# Fitting a minibinder to an arginine-rich surface

An arginine-rich surface poses a mixed chemical problem. Each arginine ends in a positive charge that can pair with a carboxylate, but its flat tip and hydrocarbon stem can also lie against nonpolar groups, and any charge buried at an interface must give up water. The site considered here, on the group-specific protein from Bacillus, displayed many such residues across its helices and a loop.

Target sequence: MVFTDLERPLQQGFLTDIRGIVRTLLQDMDYVVVEEDKSIITDAFVEQVIVYLEKTRFFQKWIEVDFSTVELTELLQQMEHSMRRRKSTLRQRNYFNSLLYDLSLQEDIPKDYLCMKKRLLQLEHLKEQQKKEKLRTPVST

Starting minibinder, 82 residues: GYSPAEDFLDGFLYYNLFNPDSGKSEEAIEADAAIYKELIEFYEEVKDDEDYEDKLEKFMKRKFGDDYEKYYDFFYDNFLAA

All structures and binding outcomes described here were predicted by computation, and none came from an assay.

In the starting model, binder helix 1 lay along the target stretch from R8 to T16, helix 3 reached target T89 and R93, and helix 4 met target T16, R19, R23, R86, R91 and Y113. A script chose the mutations and applied them to the current lead, meaning the best design up to that point.

## 1. D7N/D77V

D7N/D77V in the binder was expected to leave affinity about the same, and the starting design remained the current lead. In helix 1, N7 replaced the salt bridge to target R8 with a hydrogen bond. In helix 4, V77 gave up the salt bridge to target R23 and rested against R19. The binder shifted, losing the ion pair between its D73 and target R86 while bringing its Y76 against target Y113. Gains and losses may have balanced.

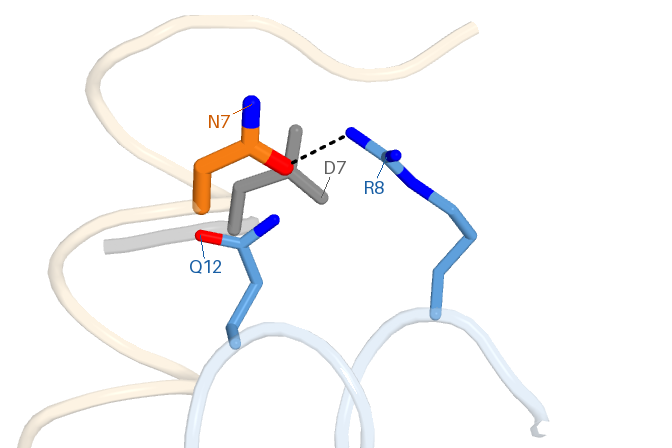
D7N beside target R8 and Q12, with the old side chain in gray, the new one in orange and target residues in blue. These views use one predicted model apiece and draw its polar contacts as dashes; the text goes by what most predictions agree on, which may be fewer bonds.

## 2. F42Y

For variant F42Y, predicted affinity was similar to that of the current lead, and the mutation was not kept. Neither phenylalanine nor tyrosine at this helix 2 position made lasting contact with the target, so the added hydroxyl had no evident partner there.

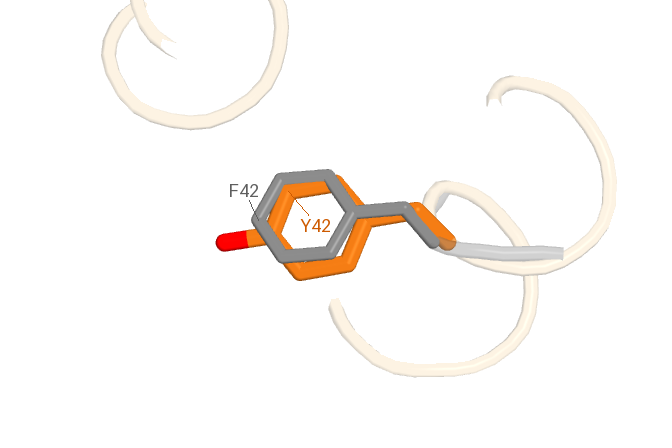
F42Y, with no target residue near enough to be drawn.

## 3. Y2D/D73Y

The computed effect of Y2D/D73Y was a large drop in affinity, and the pair was discarded. Binder Y2, in the N-terminal loop, had lain against target R8 and P9. Binder D73, in helix 4, had formed salt bridges with target R23 and R86 and a hydrogen bond to Y113. The variant could not be placed reliably on the target, so its contacts were unknown. Losing either the ring or the carboxylate could have been responsible.

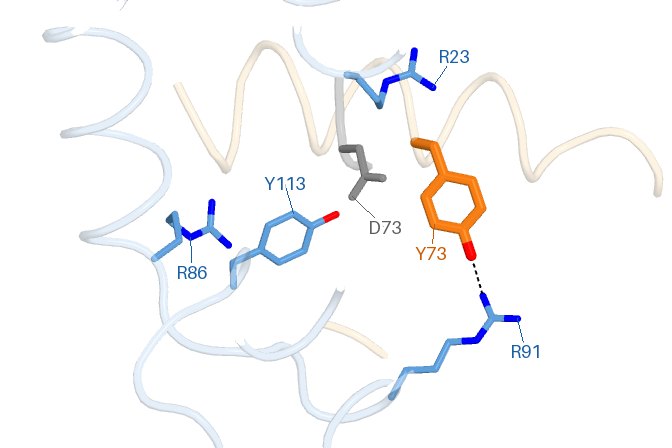
D73Y among target R23, R86, R91 and Y113.

## 4. E57Q/Y72F

With E57Q/Y72F, the binder was predicted to bind far less tightly, and the current lead stood. In helix 3, Q57 touched target T89 as the glutamate had. In helix 4, F72 settled against target R86, which the tyrosine had only grazed. These contacts did not explain the loss, although removing a negative charge near a basic loop was a possible cause.

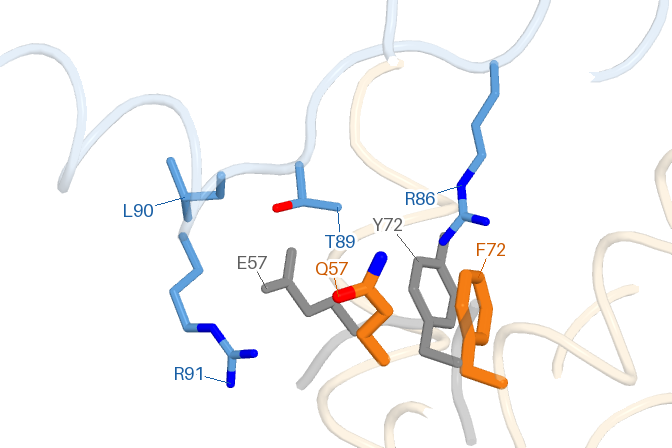
E57Q/Y72F with target R86, T89, L90 and R91.

## 5. Y68E/Y72F

Y68E/Y72F was expected to leave affinity essentially intact, and was not carried forward. In helix 4, Y68 had leaned on target R91, whereas E68 scarcely reached it, and F72 only brushed target R86. Binder E69 lost its packing against target R91 but gained a salt bridge to K117, perhaps in compensation. Because Y72F was tolerated here, E57Q became the likelier cause of the loss in design 4, though it had not been tested alone.

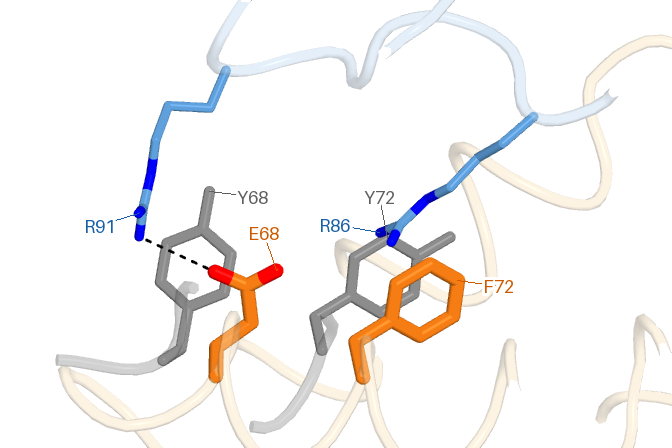
Y68E/Y72F with target R86 and R91.

## 6. Y15A

Variant Y15A had higher predicted affinity than the current lead and took its place. Alanine in helix 1 preserved the contact that tyrosine had made with target T16, and its backbone gained a hydrogen bond to target K61. Binder N19 also came against target R57, while binder E69 lost its packing with target R91. Removing the bulky ring probably let this part of the main chain approach the target more closely.

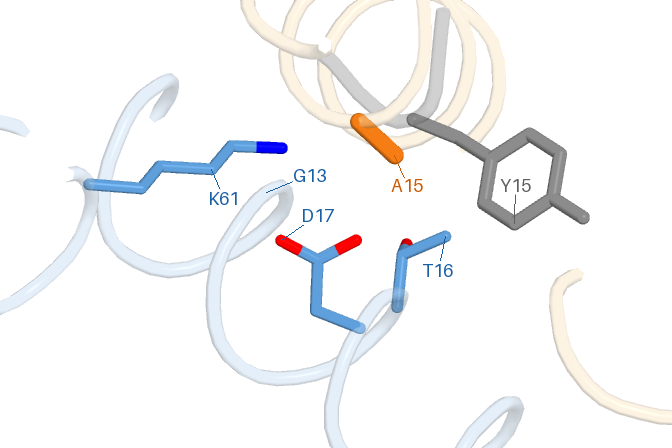
Y15A with target G13, T16, D17 and K61.

## 7. A15Q/Y68D

The modelled effect of A15Q/Y68D was to lower affinity sharply, and both mutations were dropped. No dependable bound arrangement emerged. Glutamine may have crowded the approach that A15 allowed near target T16 and K61, although the larger tyrosine had once been accommodated there. Alternatively, the short aspartate may have failed to replace the packing and hydrogen bond between binder Y68 and target R91.

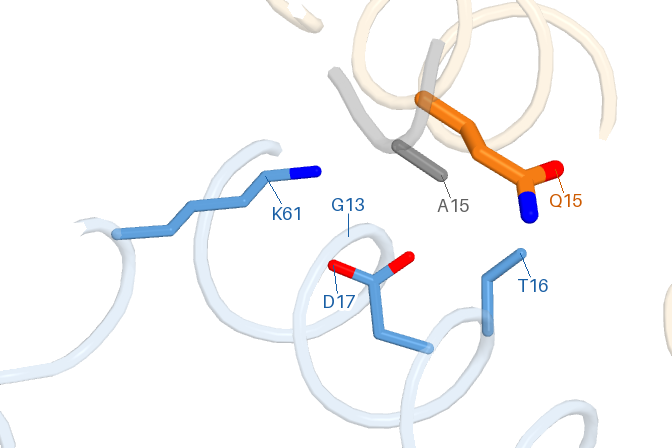
A15Q with target G13, T16, D17 and K61.

## 8. D51N

With D51N, the binder appeared in the model to bind about as tightly, leaving the current lead unchanged. This loop position had no persistent target partner as either acid or amide. Binder F18 gained a contact with target K61, without evident benefit.

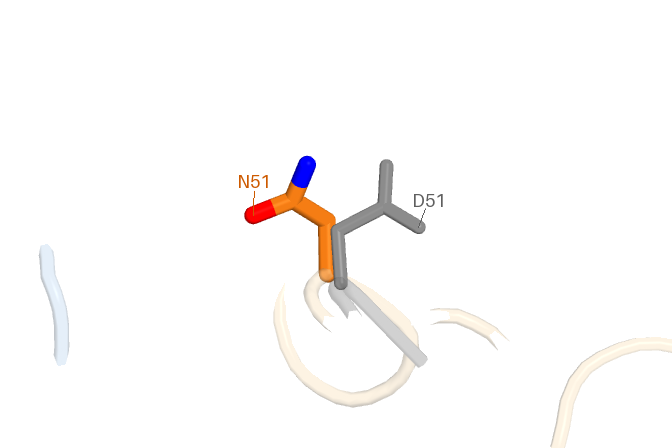
D51N, with no target residue close enough to show.

## 9. D7L/K58L

D7L/K58L was expected to raise affinity, and the pair joined Y15A in the current lead. In helix 1, L7 surrendered the salt bridge to target R8 and instead lay across R8, P9 and Q12. In helix 3, L58 met target L90, whereas the lysine had lacked a regular partner. Binder E57 also gained contacts with target T89 and L90, though hydrogen bonds to target R57 and S82 were lost elsewhere. Both leucines plausibly buried nonpolar surface, but their contributions could not be separated.

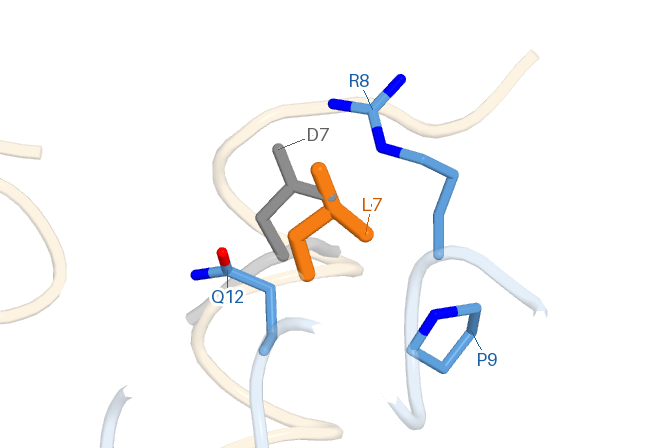
D7L with target R8, P9 and Q12.

## 10. Y2K/D73Q

For variant Y2K/D73Q, predicted affinity was far below that of the current lead, and it was set aside. K2 lost the tyrosine's hold on target R8 and P9. Q73 still touched target R23 and hydrogen-bonded to R86, but the salt bridges and the bond to target Y113 disappeared. A neutral amide was probably a poor substitute for a carboxylate between arginines, though the missing ring at position 2 could also have mattered.

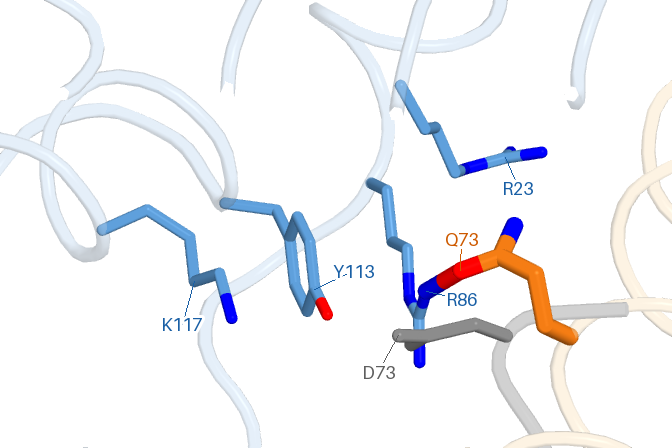
D73Q with target R23, R86, Y113 and K117.

## 11. P20S/F74K

The predicted consequence of P20S/F74K was much lower affinity, so neither mutation was retained. Binder P20, in a loop, had rested on target R57, and F74, in helix 4, had covered target T16. Neither replacement kept a stable contact, and the backbone hydrogen bond from binder Y14 to target K61 was lost. Both mutations exchanged nonpolar packing for a polar side chain, and either might have accounted for the decline.

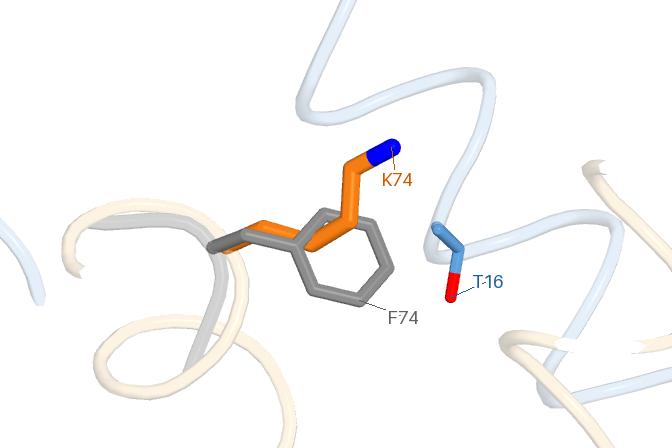
F74K beside target T16.

## 12. D73W

With D73W, the binder was computed to bind far less tightly, and the current lead was kept. Tryptophan lay against target R86 and Y113 but could not reproduce the aspartate's salt bridges. The binder moved, gaining contacts around target R86, T89 and L90 while its Y2 left target R8 and P9. This single mutation isolated position 73, and together with designs 3 and 10 it suggested a need for a compact, negatively charged group.

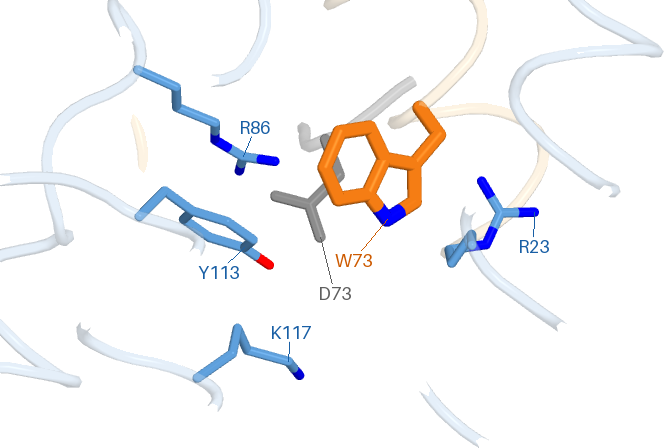
D73W with target R23, R86, Y113 and K117.

## 13. Y68Q/A81L

Y68Q/A81L was expected to lower affinity greatly and was rejected. Binder Y68 had packed against target R91, while A81, in the C-terminal loop, had only skimmed target S82. The variant's placement was too uncertain to assign new contacts. Loss of the ring alone seemed an incomplete explanation, since design 5 had tolerated glutamate at position 68. Crowding by leucine, or glutamine's lack of a compensating charge, may have contributed.

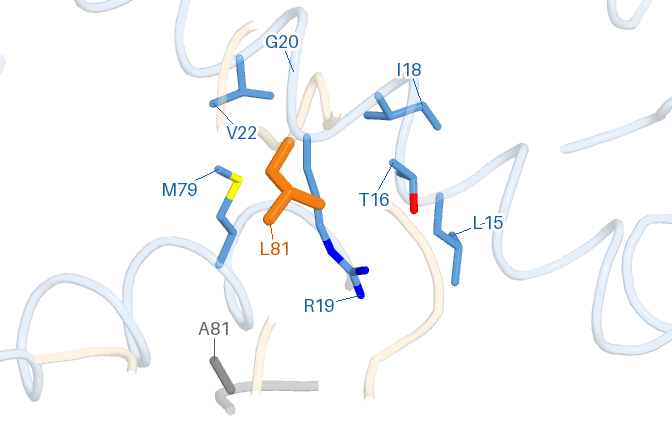
A81L, laid onto the earlier design's pose, with target L15, T16, I18, R19, G20, V22 and M79.

## 14. D66Y

Variant D66Y had lower predicted affinity than the current lead and was not adopted. This loop residue hydrogen-bonded to target R91 through its backbone both before and after mutation, so direct contacts did not explain the result. The aspartate may have offered longer-range attraction to the arginine.

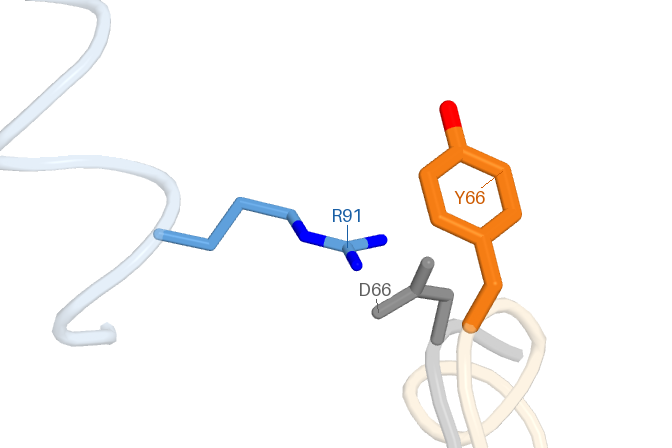
D66Y beside target R91.

## 15. D32E

The computed effect of D32E was to lower affinity, and the aspartate stayed. Neither acid at this helix 2 position engaged the target consistently, and the charge was unchanged. The contacts offered no explanation.

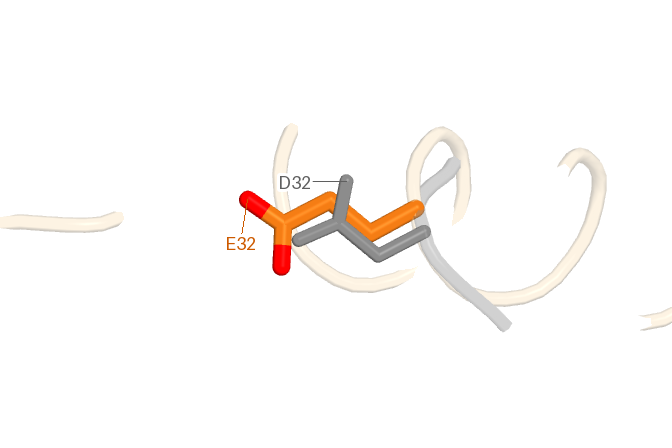
D32E, with no target residue within drawing range.

## 16. F18D

With F18D, the binder was predicted to bind about as tightly, so the current lead did not change. Phenylalanine in this loop had lain against target K61, whereas aspartate made only glancing contact with target R57 and K61. Attraction to those basic side chains may have offset the lost packing.

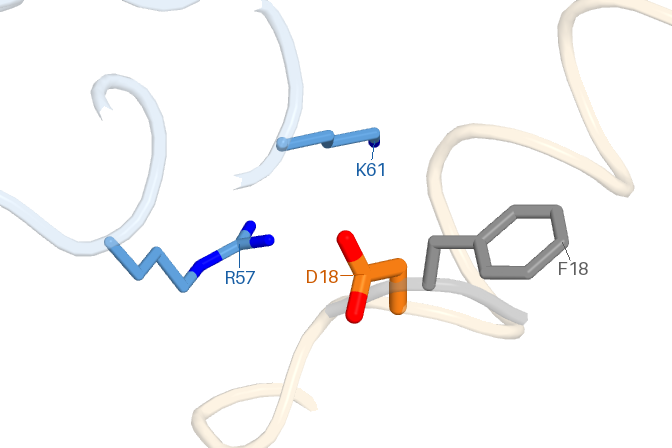
F18D with target R57 and K61.

## 17. D10V/F18D

D10V/F18D was expected to raise affinity, and both mutations entered the current lead. In helix 1, V10 touched target P9 as the aspartate had, but offered a hydrocarbon surface better matched to the proline ring. D18 now packed against target K61 and made a backbone hydrogen bond to R57. New hydrogen bonds also joined the binder's L7 backbone to target Q12 and binder N19 to target R57. Since F18D alone had been neutral, the gain probably depended on D10V, by itself or in cooperation with D18.

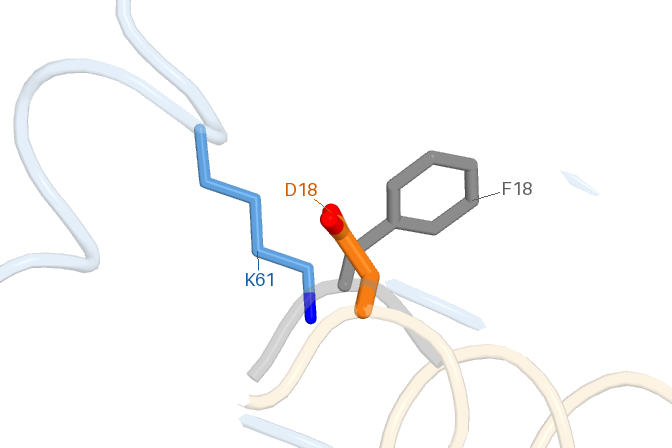
F18D beside target K61.

## 18. Y14N

For variant Y14N, predicted affinity was higher, and it became the current lead. Tyrosine in helix 1 had touched target L10 and G13. Asparagine gave up the L10 contact but stayed against G13 and hydrogen-bonded to its backbone, while keeping its own backbone bond to target K61. Glycine leaves the main chain unusually accessible, which probably suited a short amide better than a large ring.

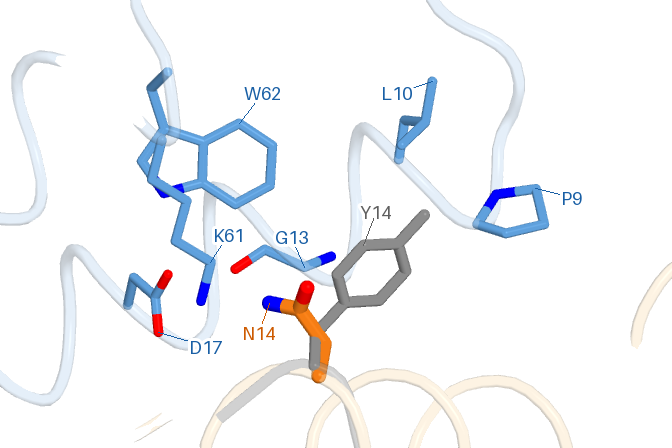
Y14N with target P9, L10, G13, D17, K61 and W62.

## What the predictions favored

The best design overall was design 18, which carried D7L/D10V/Y14N/Y15A/F18D/K58L. It was predicted to bind far better than the starting design, with a confidently modelled interface.

Final sequence: GYSPAELFLVGFLNANLDNPDSGKSEEAIEADAAIYKELIEFYEEVKDDEDYEDKLELFMKRKFGDDYEKYYDFFYDNFLAA

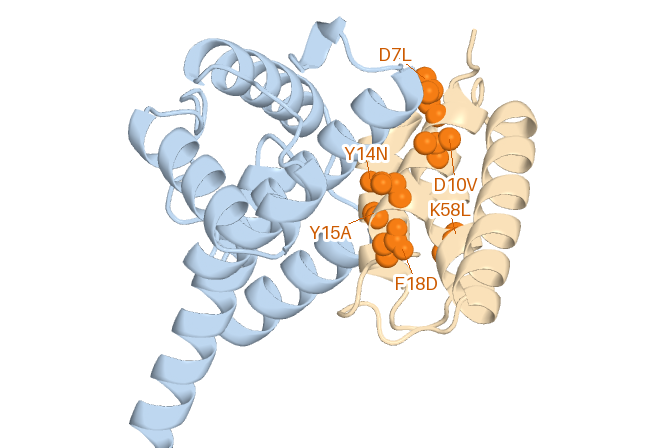
The whole final complex, with the target in pale blue, the binder in pale orange and the side chains that differ from the start as orange spheres.

Along the target stretch from R8 to T16, the predictions favored a close, largely uncharged fit. This meant aliphatic side chains at binder positions 7 and 10 near target R8, P9 and Q12, a short amide at 14 for the backbone of target G13, and a small residue at 15. Leucine at binder position 58, facing target L90, belonged to the favored pattern too, although it was only tested together with L7.

Among the target's other arginines, the predictions favored keeping well-placed acids, most clearly binder D73 between target R23, R86 and Y113. Binder D66 and, less certainly, E57 also seemed worth preserving near the target's T89 to R91 stretch. Binder Y2, P20 and F74 supplied ring packing, though the evidence for each came from paired mutations.

The changes to avoid were neutral or bulky replacements for binder D73, polar replacements for those packing rings, and possibly larger side chains at binder positions 15 and 81. Not every salt bridge was needed, since those from binder D7 and D77 were given up together without predicted cost. This basic target seemed best served by a carboxylate where several polar partners converged, and by snug packing or short hydrogen-bonding groups where it exposed hydrocarbon or backbone.